# A nanobody against a Tox-REase-7 domain-containing protein

The nanobody covered a surface of helices, strands and loops on a Tox-REase-7 domain-containing protein from Tsukamurella spumae. This surface offered amide and charged side chains alongside a less polar patch. All structures and outcomes described here were computational predictions, with no laboratory measurement behind them.

Target sequence, possibly one domain of the protein: MWLAASDLNPVMHSRSGRAGKTLAQIQRNNAAGLEGANWLARNQYPGAIVDKAKFEIPGLGGRRVDILTQNLTAIEVKTGETAYASVRDQVAKDAILNQGAVQGVRSVEWVFMKSVFTGKGGPDQALINALNAAGIPWKVI

Starting nanobody: DVQLQESGGGLVQAGGSLRLSCAASGSISSFNSMGWWRQAPGKEREFVARIYKDGSTNLADSVKGRFTISIDSAENTLALQMNRLKPEDTAVYYCFANRGRSYWGQGTQVTVSS

Backbone model:
Amino acid sequence: MWLAASDLNPVMHSRSGRAGKTLAQIQRNNAAGLEGANWLARNQYPGAIVDKAKFEIPGLGGRRVDILTQNLTAIEVKTGETAYASVRDQVAKDAILNQGAVQGVRSVEWVFMKSVFTGKGGPDQALINALNAAGIPWKVI
Amino acid sequence: DVQLQESGGGLVQAGGSLRLSCAASGSISSFNSMGWWRQAPGKEREFVARIYKDGSTNLADSVKGRFTISIDSAENTLALQMNRLKPEDTAVYYCFANRGRSYWGQGTQVTVSS
């Protein structure tokens, strides 16, 4: 199962030209979560699989993860403000993945990217509570 | 069913060391992973370290190189060795374990004075 938002335009022009997108550019392009995942994987998780790793969660269906690291951590990348109500099913699935009971994934982490223009972004308090209860590490960058 | 109890917290000067322990009521070899989280005053609870069944570990960037997580199978305890402590490490530290659900300890206070 994909996140609900569809990204129909794979071609994007970088303001920095050939160097690819900077973190600031990714934060400005808040709605394009795949760009955030690509930046994070390139800069922090060499050898990670981006946007292709899928897992079947018993009783809840499939979950495509944004990043799967070489040590089998699934990383969910959110851009902008994120309310628990909008991601409840993802958290439920990720809580199960974080138990290490599904082959191919040992744990889950969530990364939130703020907008550099507004300073806004990150989880609401309900999402923080849910991630903490599930023992899912999270951070805002 | 599972109960976790932290110990070893206290007051320590910056640059010092402290060792936390977490005792479990059941066999810790049955958990998929165990770890430590912390919460500083006025801040959200944050991840510190995790150890997996195979002995591999994952530590938060802020503590890499200073903290070590380990399991003592003979004592049935999880440990966190904290070296080169900084005032920003001041927090309540919670033991955490995963086995079909999440289990949490009560927390132990660590205070690092300047």
């Amino acid at each position: 199962m994909w996140l609900a938002a569809s990204d129909l335009n794979p071609v994007m022009h970088s303001r920095s030209g050939r160097a690819g997108k900077t973190l600031a550019q990714i934060q400005r392009n808040n709605a394009a979560g795949l760009e955030g995942a690509n930046w994070l994987a390139r800069n922090q998780y060499p050898g990670a699989i981006v946007d292709k790793a899928k897992f079947e969660i018993p009783g809840l269906g499939g979950r495509r993860v944004d990043i799967l690291t070489q040590n089998l951590t699934a990383i969910e990348v959110k851009t902008g403000e994120t309310a628990y109500a909008s991601v409840r099913d993802q958290v439920a699935k990720d809580a199960i993945l974080n138990q290490g009971a599904v082959q191919g994934v040992r744990s889950v982490e969530w990364v939130f990217m703020k907008s550099v223009f507004t300073g806004k972004g990150g989880p609401d308090q309900a999402l923080i509570n849910a991630l903490n209860a599930a023992g899912i590490p999270w951070k805002v960058i | 069913d599972v109960q976790l109890q932290e110990s070893g917290g206290g007051l320590v000067q910056a640059g010092g060391s402290l060792r936390l322990s977490c005792a479990a009521s059941g066999s810790i070899s049955s958990f998929n992973s165990m770890g430590w989280w912390r919460q500083a005053p006025g801040k959200e609870r944050e991840f510190v370290a995790r150890i997996y069944k195979d002995g591999s570990t994952n530590l938060a960037d802020s503590v890499k190189g200073r903290f070590t997580i380990s399991i003592d199978s003979a004592e049935n305890t999880l440990a966190l060795q904290m070296n080169r402590l900084k005032p920003e490490d001041t927090a309540v530290y919670y033991c955490f374990a995963n086995r079909g659900r999440s289990y949490w300890g009560q927390g132990t206070q660590v205070t690092v004075s300047s």

Numbering runs sequentially along each chain, without an antibody scheme. At the start, the binder's framework residues W37 and F47 rested on the target's loop around P137, and its E44 hydrogen-bonded to target Q125. CDR2 engaged target N98, R106, S107 and E109, while CDR1 and CDR3 converged on target Q99.

Each round mutated the parent sequence, the best design up to that point, and was compared with it.

## Round 1: R50Y/G100L

The binder's R50, in CDR2, hydrogen-bonded to target N98 and the backbone of target G135. Its G100, in CDR3, made a backbone hydrogen bond to target Q99. With tyrosine and leucine in their places, the design ranked far lower and was dropped. No reliable complex emerged, and the loss could not be assigned to either mutation alone.

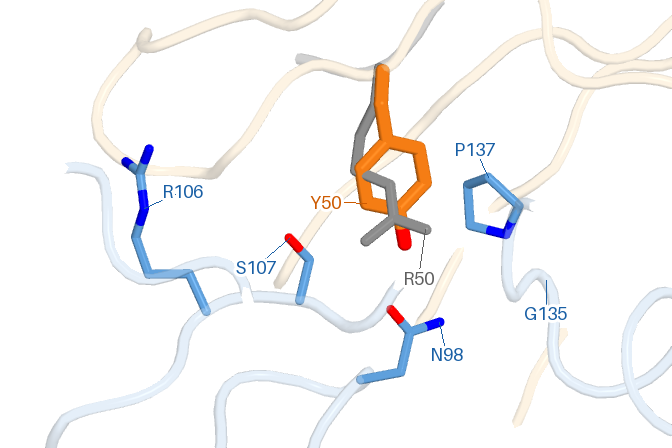
R50Y, overlaid on the parent's pose near target N98, S107 and G135, with the old side chain gray, the new one orange and target residues blue. Here and below, any dashes link polar atoms that lie close in one sampled model; the discussion ignores those that don't recur across predictions.

## Round 2: G100R

Binder G100, whose backbone bonded to target Q99, became arginine. Predicted affinity was much higher, and this variant became the parent sequence.

The arginine itself only grazed target Q99. Elsewhere, binder N32 gained contact with target G100, binder N98 bonded to the backbone of target N98, and binder W104 bonded to the backbone of target A133. Replacing a flexible glycine may have settled CDR3 into a more useful shape.

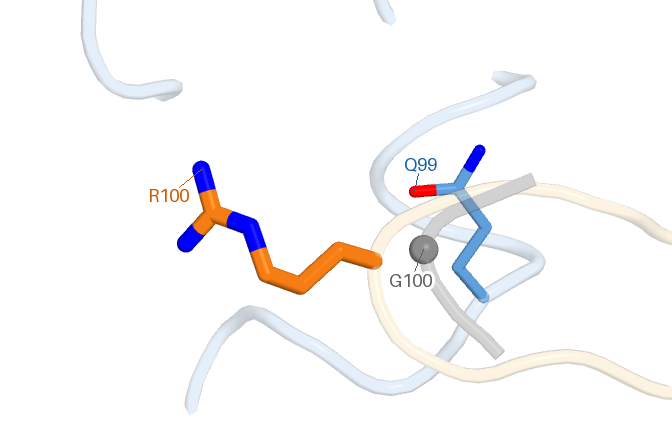
G100R beside target Q99.

## Round 3: R50Y

Tyrosine alone now replaced binder R50, the partner of target N98 and the G135 backbone. The variant ranked far below the parent and yielded no dependable pose. A rigid phenol probably could not reproduce the reach and multiple hydrogen-bond donors of arginine, so R50 stayed.

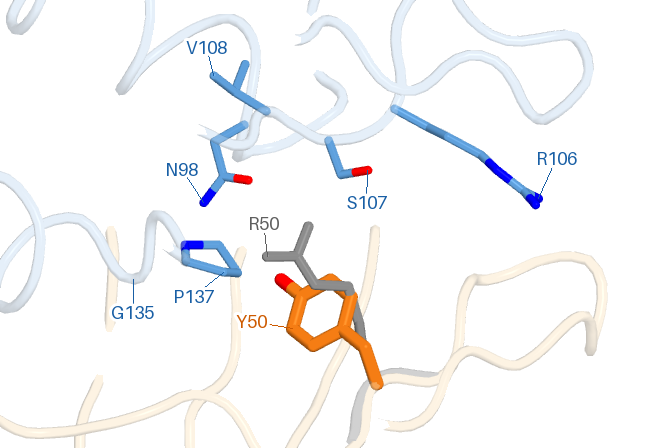
R50Y, overlaid on the parent's pose near target N98, S107 and G135.

## Round 4: N32Y

In CDR1, binder N32 hydrogen-bonded to the backbone of target Q99 and lay against target G100. Changing it to tyrosine lowered predicted affinity, and the parent was kept. The ring rested on target Q99, G100 and A101, but the hydrogen bond was gone. Broader contact apparently did not make up for a well-placed polar interaction.

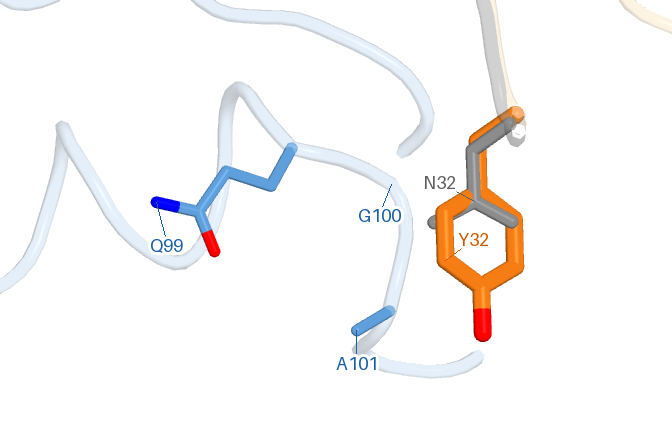
N32Y with target Q99, G100 and A101.

## Round 5: N32Q

The same binder asparagine, bonded to the target's Q99 backbone, was lengthened to glutamine. This design ranked much lower and was set aside. Q32 still touched target G100 but made no hydrogen bond, and binder F96 lost contact with target G135. The extra methylene probably put the amide out of register with the backbone.

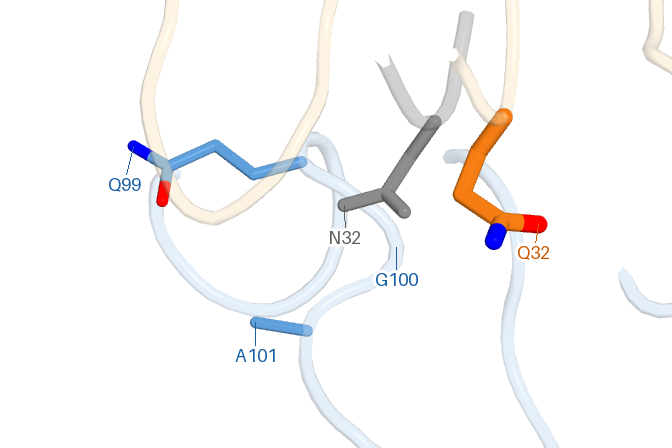
Target Q99, G100 and A101 around N32Q.

## Round 6: F96I

Binder F96, at the base of CDR3, sat against target A134 and G135. With isoleucine there, predicted affinity was higher, and the mutation was carried forward.

Binder I96 only brushed target G135. The binder's R45 gained a backbone hydrogen bond to target N132, and its R50 traded the G135 backbone for that of target N98 while settling against target S107. Binder N98 lost its bond to the target's N98 backbone. A smaller hydrophobic side chain may have let the surfaces seat differently.

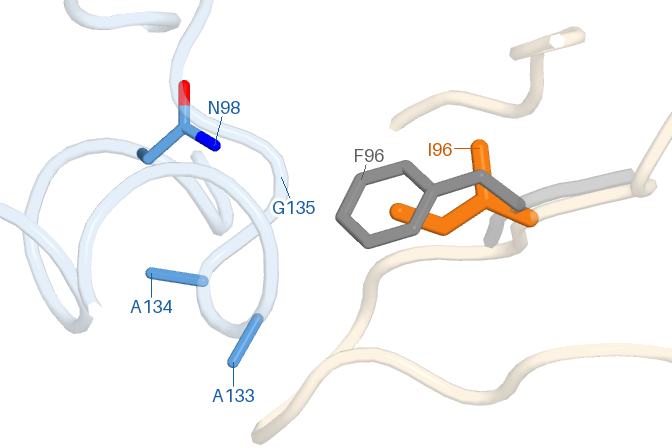
F96I near target N98, A133, A134 and G135.

## Round 7: N58R/R101P

Binder N58, in CDR2, hydrogen-bonded to target E109, while binder R101, in CDR3, made only slight contact with target Q99. Mutated to arginine and proline respectively, they gave a design that ranked higher and became the parent sequence.

R58 formed a salt bridge with target E109, and P101 remained marginal. Binder N32 added a bond to the target's G100 backbone, and binder R100 now lay against target I96 and A101. The hydrogen bonds from binder R45 to target N132 and from binder S102 to target Q99 disappeared. Charge pairing and a stiffer CDR3 were both plausible contributors, but neither mutation was tested alone.

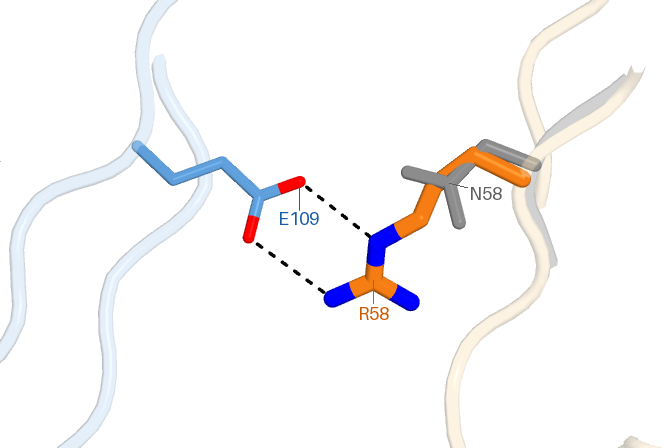
N58R beside target E109.

## Round 8: D54Q

The binder's D54, in CDR2, formed a salt bridge with target R106. Glutamine in its place gave far lower predicted affinity and was not adopted. The complex could not be modelled with confidence, which suggested that a neutral, longer amide was a poor substitute for the carboxylate facing that arginine.

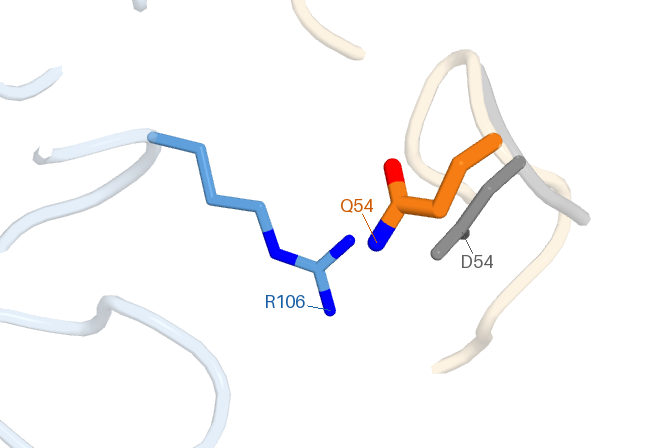
D54Q, overlaid on the parent's pose beside target R106.

## Round 9: R100V

Binder R100, by now resting on target I96, Q99 and A101, was changed to valine. The design ranked far lower, so arginine remained.

Valine touched target A95 and I96 instead. Despite some new contacts elsewhere, binder N32 lost its bond to the target's G100 backbone, and binder W104 lost its bond to target A133. A short, branched side chain seemed unable to support the same arrangement of the loops.

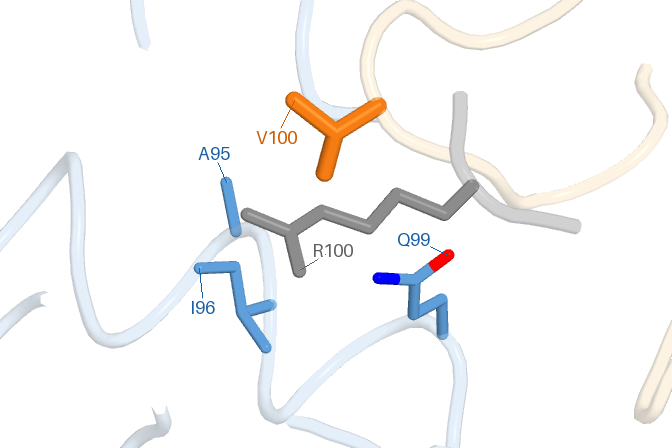
R100V near target A95, I96 and Q99, with the parent laid onto the new pose.

## Round 10: R50Y

Tyrosine was tried again at binder R50, which now bonded to both the side chain and backbone of target N98 and touched target S107. Predicted affinity fell far below that of the parent, which was retained. Again there was no trustworthy pose, so the apparent need for arginine had persisted through the intervening mutations.

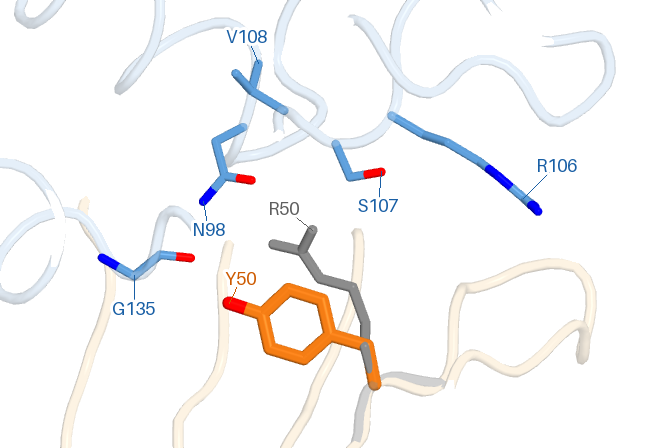
R50Y, overlaid on the parent's pose near target N98, R106 and S107.

## Round 11: R100F

Phenylalanine replaced binder R100 in its place against target I96, Q99 and A101. This variant ranked much lower and was discarded.

F100 kept contact with target I96 and Q99, and new hydrogen bonds formed between CDR3 and target Q99. However, contact with target A101 vanished, as did the bond from binder N32 to the target's G100 backbone. Valine had cost the same interactions, suggesting that arginine's length and flexibility served better than hydrophobic bulk.

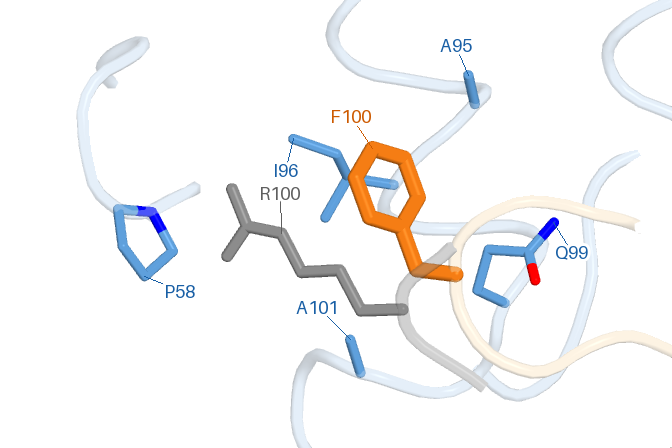
R100F with target P58, A95, I96, Q99 and A101.

## Round 12: Y52E

In CDR2, binder Y52 lay against target R106 and S107 and hydrogen-bonded to S107. Mutation to glutamate lowered predicted affinity sharply, and the parent stood. No convincing pose was found. Although an acid might have paired with target R106, the ring's broad surface and its hydroxyl probably mattered more.

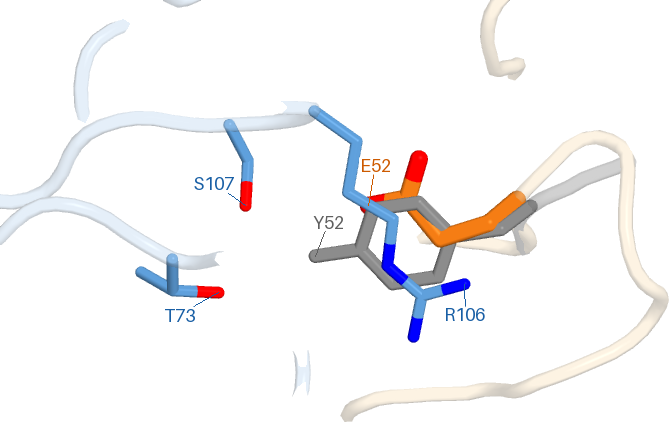
Y52E, overlaid on the parent's pose near target T73, R106 and S107.

## Round 13: I96T

Binder I96, which only skimmed target G135, became threonine. The design ranked far lower, lacked a reliable pose and was dropped. So slight a contact did not explain the loss. Since phenylalanine and isoleucine both supported a complex, a hydrophobic residue may have been needed to brace the base of CDR3.

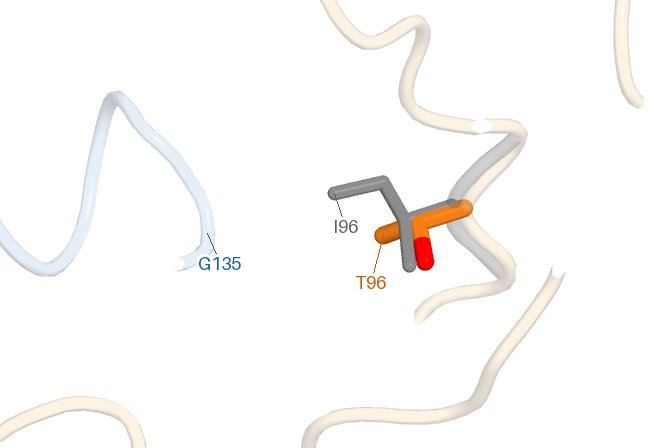
I96T, overlaid on the parent's pose beside target G135.

## Round 14: R99K/S102T

In CDR3, binder R99 lightly touched target Q99, and binder S102 lightly touched target Q99 and A134. With lysine and threonine substituted, predicted affinity was about the same, and the parent was kept. The new residues made the same faint contacts, as might be expected of conservative changes at peripheral positions.

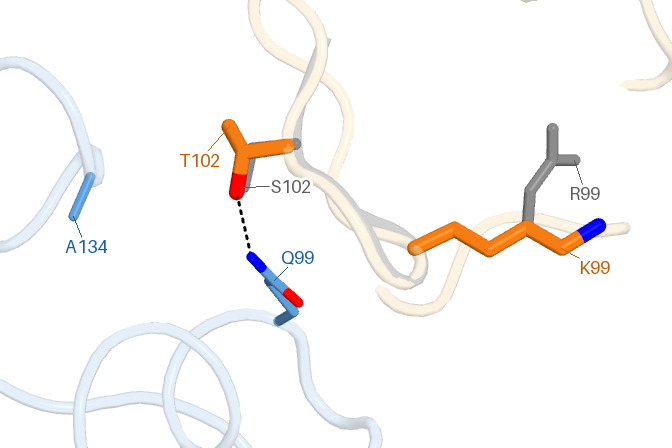
S102T and R99K near target Q99 and A134.

## Round 15: R58K

Binder R58, salt-bridged to target E109, was exchanged for lysine. The variant ranked far below the parent and was not carried forward.

The salt bridge survived, and binder S102 gained a bond to target Q99. Yet binder N32 lost its bond to the target's G100 backbone, W37 left target N132, and R50 left target S107. Positive charge alone was apparently insufficient, and arginine's broad guanidinium group may have helped set the binder's orientation.

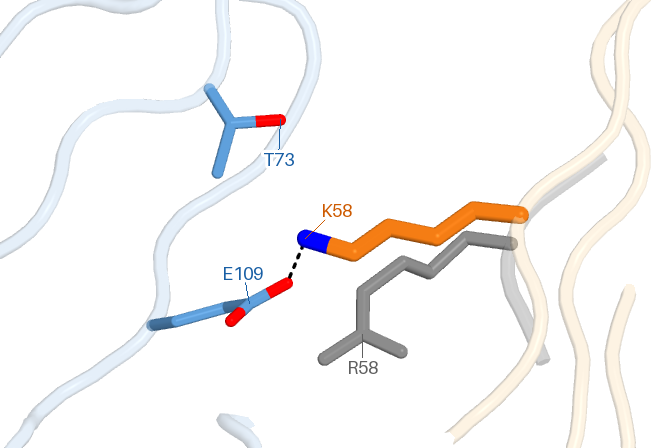
R58K with target T73 and E109.

## Round 16: N32S/S56Q

Binder N32 bonded to the backbones of target Q99 and G100, and binder S56, in CDR2, bonded to target R106. They became serine and glutamine respectively. Predicted affinity was much lower, leaving the parent unchanged.

S32 retained only the bond to target Q99, while Q56 merely grazed target N71 and R106. New CDR3 bonds to target Q99 evidently did not compensate. Both positions had lost a hydrogen bond, so either mutation could have been responsible.

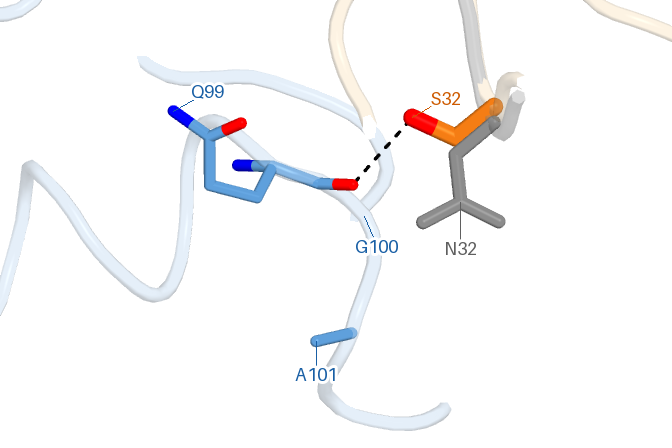
N32S near target Q99, G100 and A101.

## Round 17: R50G/I96P

Glycine replaced binder R50, which engaged target N98 and S107, and proline replaced binder I96, at the edge of target G135. The pair ranked far lower, produced no credible complex and was not kept. Removing the arginine's hydrogen bonds and constraining the backbone at the base of CDR3 could each have contributed.

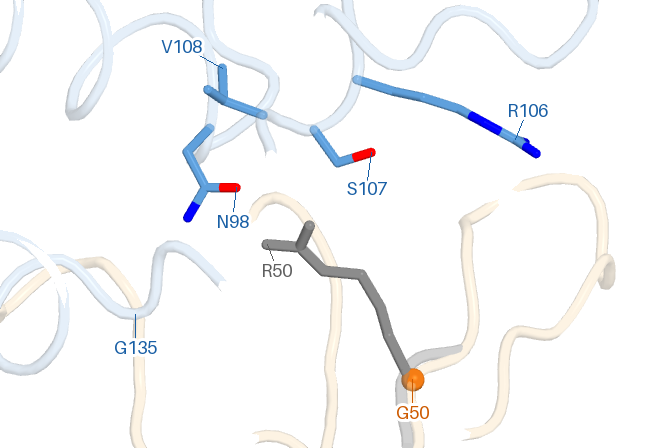
R50G, overlaid on the parent's pose near target N98, S107 and G135.

## The resulting design

The best design was the one from round 7, carrying N58R, F96I, G100R and R101P. It ranked far higher than the starting nanobody, and its interface was predicted with confidence.

Final sequence: DVQLQESGGGLVQAGGSLRLSCAASGSISSFNSMGWWRQAPGKEREFVARIYKDGSTRLADSVKGRFTISIDSAENTLALQMNRLKPEDTAVYYCIANRRPSYWGQGTQVTVSS

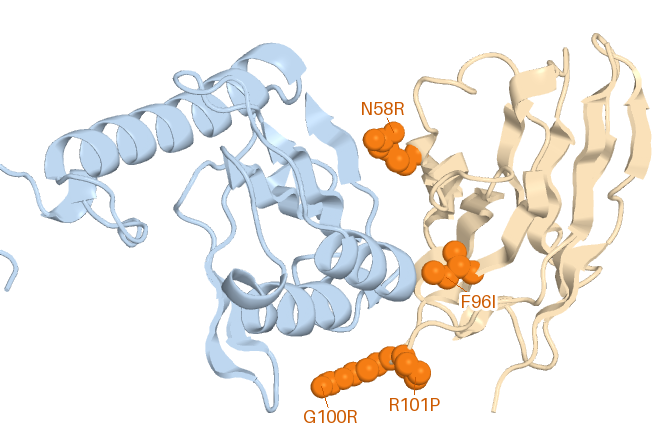
The whole final complex, with the target pale blue, the binder pale orange and the side chains that differ from the start as orange spheres.

## What the predictions favored on this target

The predictions favored a closely matched polar face in CDR2: binder R50 at target N98, Y52 against target R106 and S107, D54 paired with target R106, and R58 paired with target E109. Binder S56 also bonded to target R106, though it was never changed alone.

Around target Q99 to A101, they favored asparagine at binder position 32 to reach the exposed backbone, and a long, flexible arginine at position 100. Binder position 96 did best with isoleucine, a compact hydrophobic residue. Proline at binder position 101 was compatible, with no separate benefit established, and positions 99 and 102 tolerated conservative changes. The binder's W37, F47 and W104 covered the target's N132 to P137 stretch and its E44 bonded to target Q125, but none of these was varied.

The changes to avoid in the binder, by these predictions, were tyrosine at 50, glutamate at 52, a neutral amide at 54, larger residues at 32, threonine at 96, and valine or phenylalanine at 100. Even keeping the chemical group or charge, as in N32Q and R58K, lowered predicted affinity greatly, suggesting that side-chain length and shape mattered as well as chemistry.